# Nanobody substitutions against a GNAT family acetyltransferase

The target is an acetyltransferase (GNAT) family protein from Pseudomonadota.

Target sequence: MPELTDPLKALLSFQHALQNRMVVPRPGELDPSVLVYADRPAGEPRFTYVRLEGLKVAALVNFTPSDPFEPGIPCYGIGYAVHQNFRGQGRAQSLVKAAIAELRNGLARNGIPIFHIEAIVGADNIASQHVAAATLSPDAKPGTDQYSGVPIFQYVRKIEPR

Starting nanobody (VHH), numbered sequentially along the chain: QVQLQESGGGLVQAGGSLRLSCAASGSDIVFLRVGWYRQAPGKQRELVAHSLSSRTVYYADSVKGRFTISRDNAKNTVYLQMNSLKPEDTAVYYCNAGHDIVSGSGTDYWGQGTQVTVSS

A model of the two together, with the target as the first chain:
């Protein structure tokens, strides 16, 4: 089950896959500096967005399926990370904004105009909370992770037609 | 490479039900997004239901609560259960499948369509 939601591990894994030519990402349609890759681990779609600095992955965003809030409207869990050697307060926020725009564009092109994005962020992860607040919703919902018992905040954004 | 064959269409009275089937070959539907579109005479083809995965689905507002998309991975088959049918649902229904929806054009595969006619 889902260590798929550890975005720093995803970033490092993607760096390895890219270096070994195991993945061939495409440039984004809206922002060609964003590289986009889609796969289906265990039959579930995953959409990955990265920015490079030279040959290294500086930042990563991914989307994976999450339980829907409304029947018949898809929900995607979002994960994001910045490589420690490329820390800057703007990289995660910038890439999250670009990735949401690219995902919206791709889903709309396929006849899906509406979906939710959900971020689950640890209560001790202040940097990720700032990113989620700036990109998804200023209204965090406090909660507890059902499996680990740790405190979290939930951020939800509904993406609608223009 | 991927071939899609629809079946299950026909004539049904308003309020009735039909189940459409879409048998896939050439690829395992586990690795595909799949969906149903419809086209009424003189209208553009429109999305009815989309299964991005077994747990992630989209329905058009006009069919929400009445239609259900599902998969049987063992039979490599996609279904559309259509309940409480209305004359407005009369159309040719097409099965669709594809790989990539996030960057550029992915290859889409289409069936030949199956007619659904709902009489008053």
């Amino acid at each position: 089950m889902p260590e798929l939601t550890d975005p720093l591990k995803a970033l490092l894994s993607f760096q390895h896959a890219l270096q070994n030519r195991m993945v061939v990402p495409r440039p984004g349609e809206l922002d060609p500096s964003v590289l986009v890759y889609a796969d289906r681990p265990a039959g579930e779609p995953r959409f990955t967005y990265v920015r490079l600095e030279g040959l290294k992955v500086a930042a990563l965003v991914n989307f994976t399926p999450s339980d829907p809030f409304e029947p018949g409207i898809p929900c995607y869990g979002i994960g994001y990370a910045v490589h420690q050697n490329f820390r800057g307060q703007g990289r995660a926020q910038s890439l999250v904004k670009a990735a949401i725009a690219e995902l919206r564009n791709g889903l709309a092109r396929n006849g899906i105009p509406i979906f939710h994005i959900e971020a689950i962020v640890g209560a001790d992860n202040i940097a990720s909370q700032h990113v989620a607040a700036a990109t998804l919703s200023p209204d965090a919902k406090p909660g507890t992770d059902q499996y680990s018992g740790v405190p979290i905040f939930q951020y939800v954004r509904k993406i609608e037609p223009r | 490479q991927v071939q899609l064959q629809e079946s299950g269409g026909g004539l049904v009275q308003a309020g009735g039900s039909l189940r459409l089937s879409c048998a896939a070959s050439g690829s395992d539907i586990v690795f595909l997004r799949v969906g149903w579109y419809r086209q009424a005479p003189g209208k553009q083809r429109e999305l009815v239901a989309h299964s991005l995965s077994s747990r992630t689905v989209y329905y058009a507002d006009s069919v929400k609560g009445r239609f259900t998309i599902s998969r049987d991975n063992a039979k490599n088959t996609v279904y559309l259960q259509m309940n409480s049918l209305k004359p407005e649902d009369t159309a040719v229904y097409y099965c669709n499948a594809g790989h990539d929806i996030v960057s550029g054009s992915g290859t889409d595969y289409w069936g030949q369509g199956t007619q659904v006619t709902v009489s008053s």

All structures and changes in binding described here are computational predictions, not experimental observations.

## Trial 1: I29F

The binder's I29, in CDR1, has no lasting contact with the target. Replacing it with phenylalanine is predicted to be very harmful, and the starting design remains the parent. The variant cannot be placed reliably on the target. Contacts do not explain this, though the larger ring may disturb the shape of CDR1.

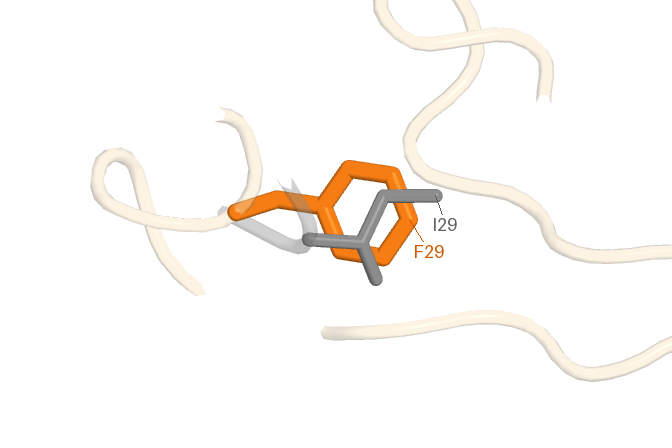
I29F, with no target residue near enough to draw; close-ups show the old side chain in gray, the new one in orange and target residues in blue. Each close-up shows one of several predicted models, with close polar atoms joined by dashes; the text follows the consensus of the predictions, so the two can differ.

## Trial 2: I101T

In CDR3, I101 rests against the target's F47, L107 and N110. With threonine here, predicted affinity is far lower. T101 makes a backbone hydrogen bond to target N110 but loses the packing, probably because a smaller, polar side chain is a poor cover for the hydrophobic F47 and L107.

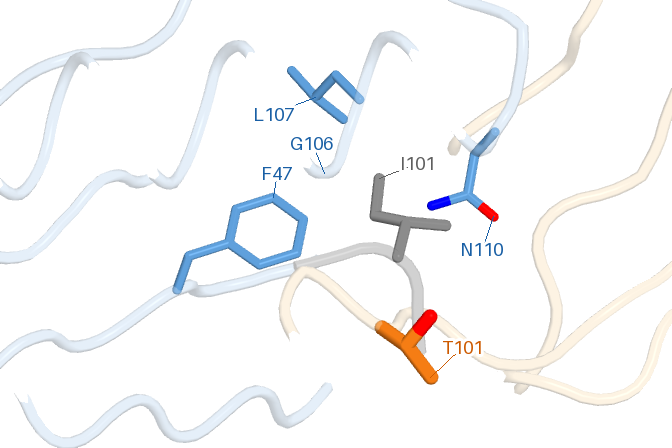
I101T beside target residues F47, G106, L107 and N110.

## Trial 3: T56S and V57I

Both substitutions are in CDR2, where T56 lies against target P74 and V57 only grazes target G72, I73 and P74. The pair comes out ahead in the prediction and gives the new parent.

S56 hydrogen-bonds to target Y76, while I57 keeps the same faint contacts. Nearby, the binder's L52 trades target P74 and I112 for F47 and Y76. Removing threonine's methyl group may let the loop settle against these aromatic residues, but neither substitution is tested alone, so the gain belongs to the pair.

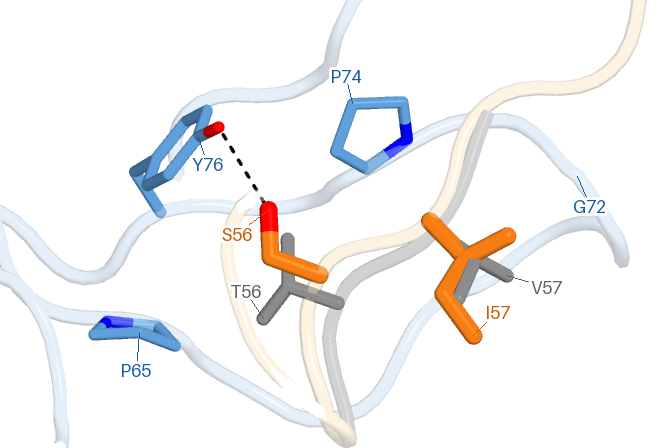
T56S and V57I with target residues P65, G72, P74 and Y76.

## Trial 4: L32N

L32, in CDR1, just brushes the target's R40. The asparagine variant underperforms badly in silico and is dropped. N32 finds no steady partner and the binder shifts: its V30 and F31 meet target A38, D39 and R40, while its R33, Y37 and L47 lose their hold on target N110 and G111. Leucine may support the loop's conformation in a way that a polar residue cannot.

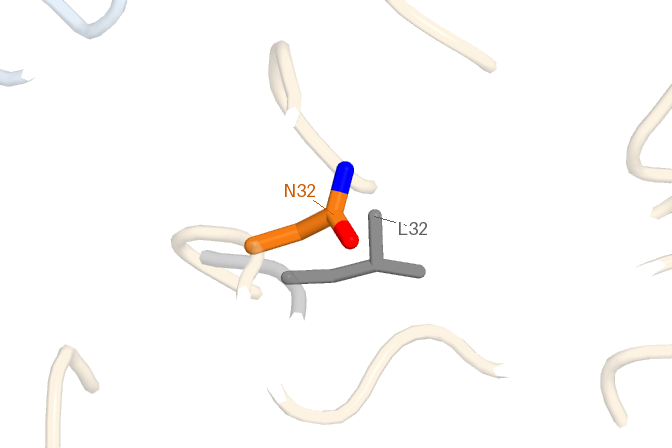
L32N, with the parent overlaid on the variant's pose and no target residue close enough to show.

## Trial 5: I101V and S105V

In the parent's CDR3, I101 sits against target F47, L107 and N110 and makes a backbone hydrogen bond to R109, while S105 skims target E29. The double substitution is predicted to be harmful and is not kept.

V101 still reaches target F47, L107 and R109, and touches G106 in place of N110. The binder moves, however, bringing its D28 and V30 onto target R40 and giving up the contacts of R33, Y37 and L47 with target N110 and G111. The shorter valine may fill the hydrophobic site less well, although its effect cannot be separated from that of S105V.

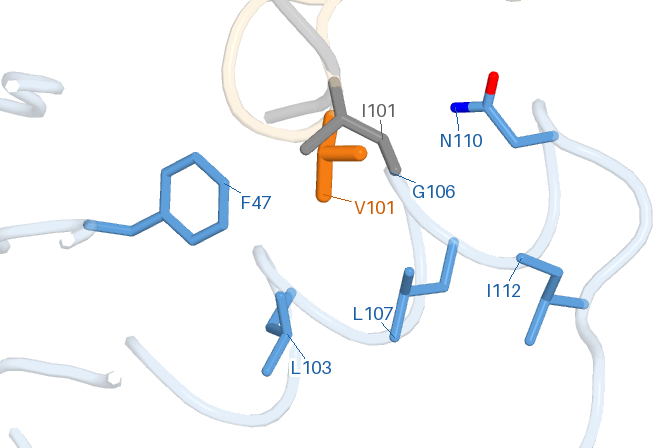
I101V among target residues F47, L103, G106, L107, N110 and I112.

## Trial 6: R55Y

R55, in CDR2, leans on target P65 and forms a salt bridge with target D67. Tyrosine comes out far behind in the prediction. Its ring lies along target P65 through P68, and the binder's S54 gains a hydrogen bond to target E44, but the salt bridge is gone, as are contacts with target N110 and G111. The added packing apparently cannot replace a positive charge opposite D67.

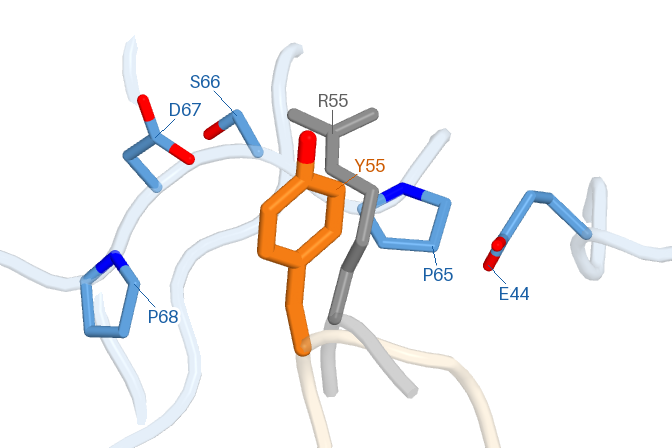
R55Y next to target residues E44, P65, S66, D67 and P68.

## Trial 7: Y58N and G104D

Y58, in CDR2, covers the target's P74, I112, P113 and I114, and the backbone of G104, in CDR3, hydrogen-bonds to target E29 and R109. Together these substitutions give much lower predicted affinity. No dependable binding pose emerges. Asparagine probably leaves the hydrophobic patch uncovered, and aspartate could be repelled by target E29, but this trial cannot divide the blame.

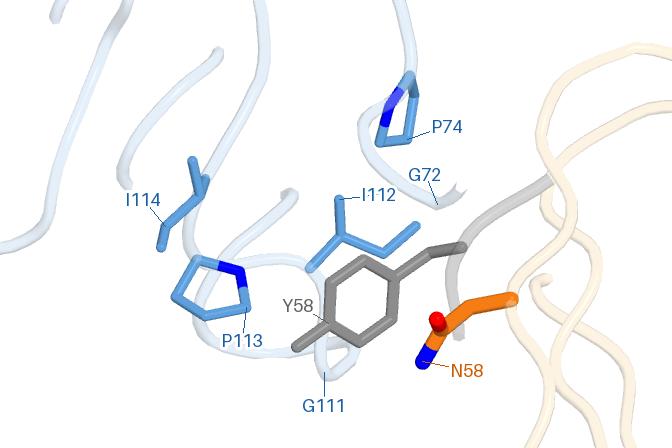
Y58N with target residues G72, P74, G111, I112, P113 and I114.

## Trial 8: S53V

The binder's S53, in CDR2, hydrogen-bonds to target E44 and touches P45. Valine is predicted to be strongly harmful. The variant's position on the target is uncertain, so no new contacts can be assigned. Valine lacks the hydroxyl and adds a branched side chain, which may crowd a place where the loop runs close to the target.

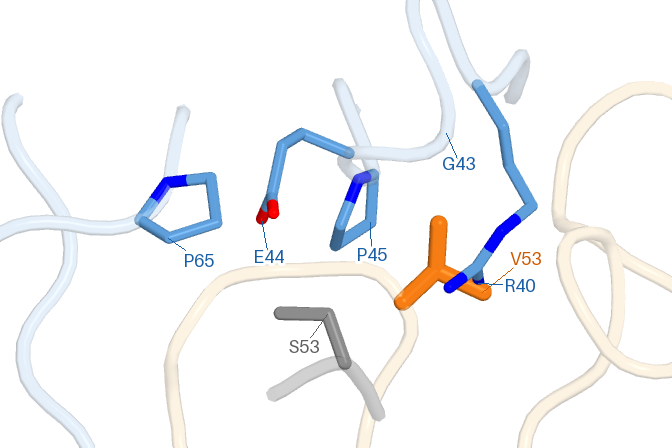
S53V overlaid on the parent's pose, with target residues R40, G43, E44, P45 and P65.

## Trial 9: S56R

S56, carried in CDR2 since trial 3, hydrogen-bonds to the target's Y76. With arginine, the design underperforms the parent by a wide margin in silico and has no well-defined pose. Both serine and threonine are accommodated here, which suggests that the site has little room for a long, charged side chain.

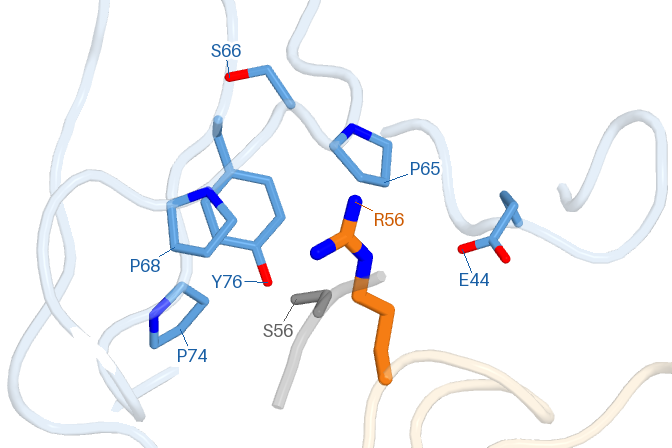
S56R among target residues E44, P65, S66, P68, P74 and Y76.

## Trial 10: G104P

G104, in CDR3, meets target E29 and R109 through backbone hydrogen bonds. Proline is predicted to be helpful, and this variant becomes the parent.

P104 now presses against the same two residues. Its ring restricts the backbone, so it may hold CDR3 in a suitable shape while adding contact surface without a charge. The gain comes despite losses elsewhere: the hydrogen bonds from binder S53 to target E44 and from the binder's I101 backbone to target R109, and the contact of binder V102 with target V36.

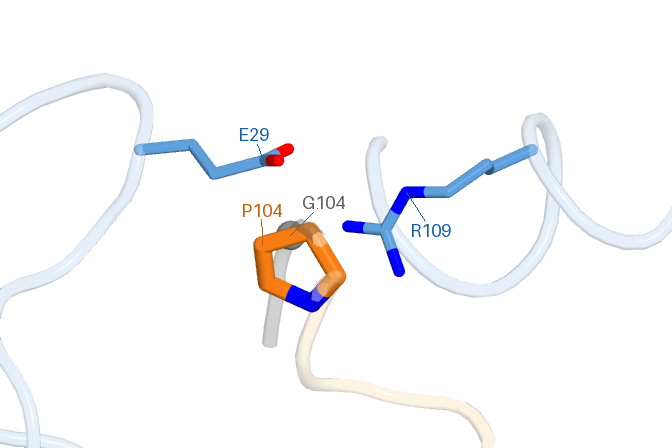
G104P beside target residues E29 and R109.

## Trial 11: Y58R

In the new parent, Y58 of CDR2 still lies across target P74, I112, P113 and I114. Predicted affinity is far lower with arginine, and the complex cannot be modelled with confidence. A flexible, charged side chain is probably a poor replacement for a flat ring on a surface of prolines and isoleucines.

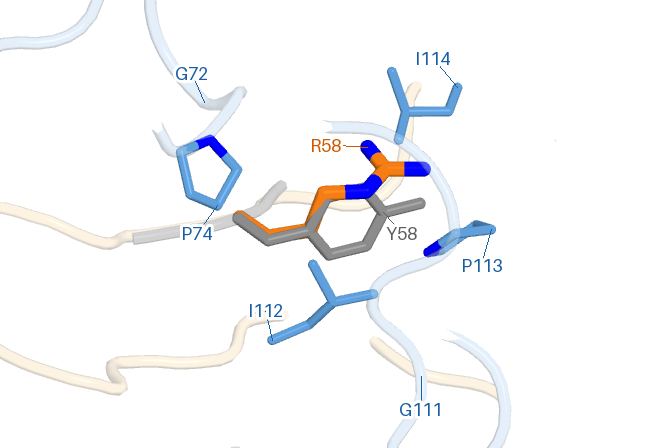
R58 in place of Y58, with target residues G72, P74 and G111 through I114.

## Trial 12: Y58Q

Here neutral glutamine replaces the same tyrosine, which contacts target P74 and I112 through I114. The variant falls far behind the parent in the prediction. Q58 only grazes target G72, and the binder repositions, gaining CDR1 contacts with target A38 and R40 as its Y37, L47 and H50 let go of target N110, G111 and I112. Since an uncharged residue also does poorly, the missing ring is the likelier cause.

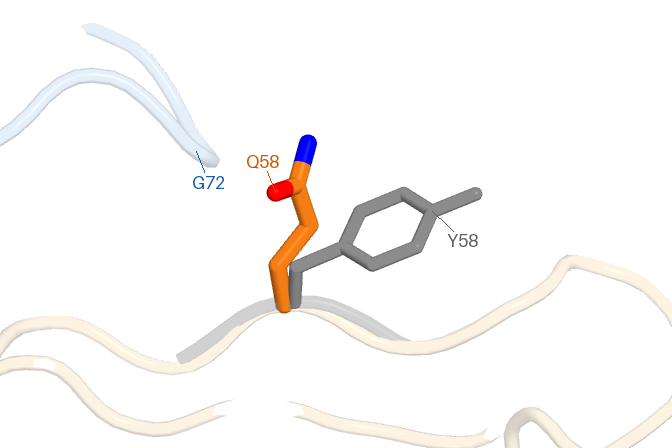
Y58Q near target G72, with the parent overlaid on the variant's pose.

## Trial 13: L52E

L52, in CDR2, nestles among target P45, F47 and Y76, and its backbone hydrogen-bonds to target R40. Glutamate is predicted to be very harmful, leaving no trustworthy pose. Although R40 offers a positive charge nearby, the side chain would face largely nonpolar surroundings, where burying a carboxylate is likely to be costly.

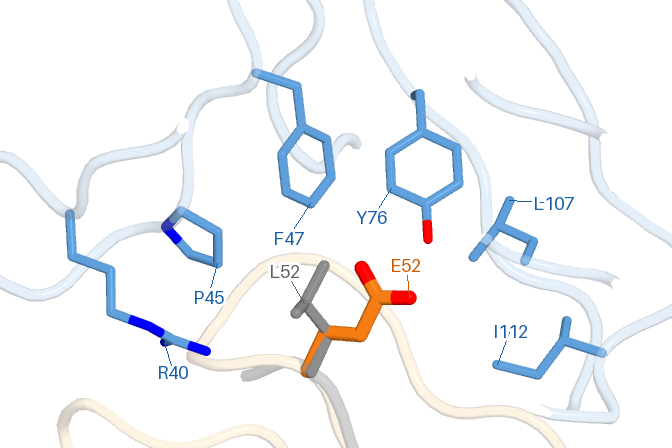
L52E overlaid on the parent's pose, with target residues R40, P45, F47, Y76, L107 and I112.

## Trial 14: R55Y

This CDR2 substitution now enters a parent carrying P104, in which R55 touches target P65 and S66 and pairs with D67. It again underperforms heavily in silico, this time without a reliable placement. The same outcome in two backgrounds supports the inference that the salt bridge matters.

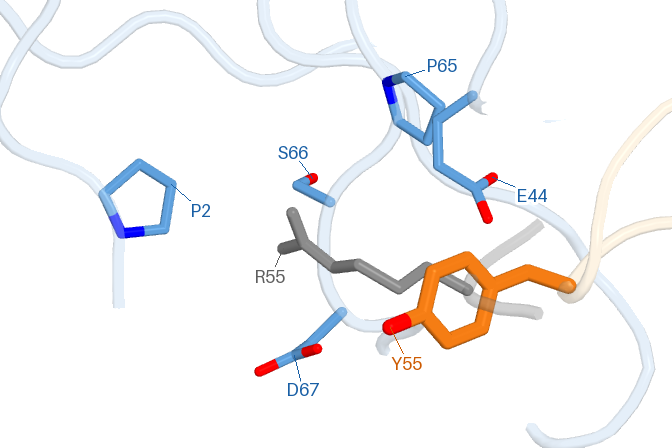
R55Y with target residues P2, E44, P65, S66 and D67.

## Trial 15: R33Y

R33, in CDR1, hydrogen-bonds to target N110 in the starting design, but in the current parent it makes only glancing contact with R40 and N110. Predicted affinity is higher with tyrosine, and the substitution is carried forward.

Y33 touches the same residues just as lightly, so the contacts do not account for the gain. One possibility is that it helps to remove a positive charge near the target's R40.

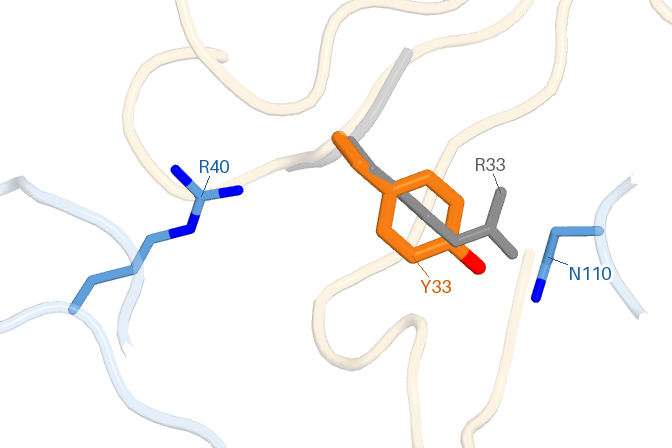
R33Y beside target residues R40 and N110.

## Trial 16: Y58S

Serine keeps a hydroxyl at this CDR2 position but removes the ring that rests on target P74, I112, P113 and I114. The variant comes out far behind in the prediction, and the parent stands. S58 has no stable contact and the pose changes. The binder's L52 leaves target P45 and picks up P74 and I112, while framework contacts with target N110 and G111 disappear. Tyrosine's broad aromatic surface again seems to be what holds the binder in place.

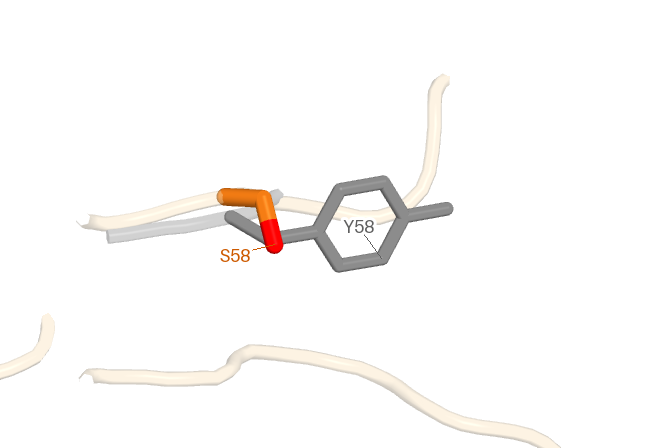
Y58S, with the parent overlaid on the variant's pose and no target residue within drawing range.

## Final design: R33Y, T56S, V57I and G104P

The best design carries these four substitutions. It far outperforms the starting nanobody in silico, and its interface is predicted with confidence.

Final sequence: QVQLQESGGGLVQAGGSLRLSCAASGSDIVFLYVGWYRQAPGKQRELVAHSLSSRSIYYADSVKGRFTISRDNAKNTVYLQMNSLKPEDTAVYYCNAGHDIVSPSGTDYWGQGTQVTVSS

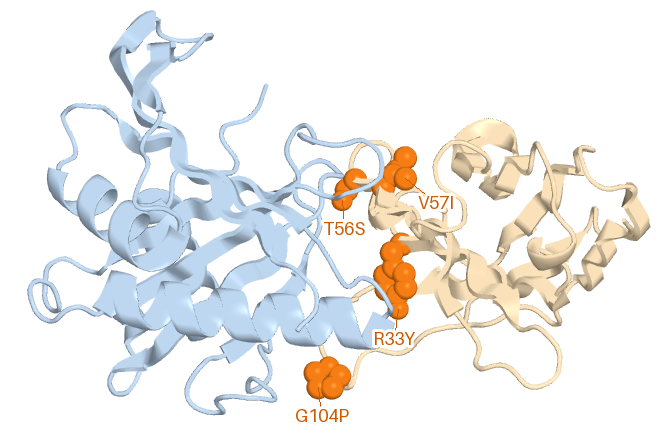
The whole final complex, with the target in pale blue, the binder in pale orange and the side chains of R33Y, T56S, V57I and G104P as orange spheres.

## What the target wants from a binder

The predictions favor an interface carried by CDR2 and CDR3, with three hydrophobic anchors. These are an aromatic ring at binder position 58 over target P74 and I112 through I114, leucine at 52 against target P45, F47 and Y76, and isoleucine at 101 against target F47 and L107.

Around these anchors, they favor arginine at 55 to pair with target D67, small serines at 53 and 56 (the latter alongside I57), proline at 104 against target E29 and R109, and tyrosine over arginine at 33. The binder's framework takes part too, with Y37 bonding to the backbone of target N110 and L47 resting on G111. Several variants with lower predicted affinity lose both contacts.

The predictions argue against polar or charged replacements for the anchors, more bulk at 53 or 56, and trading the charge at 55 for a ring. They also favor keeping the binder's I29 and L32, which hardly meet the target but may shape CDR1.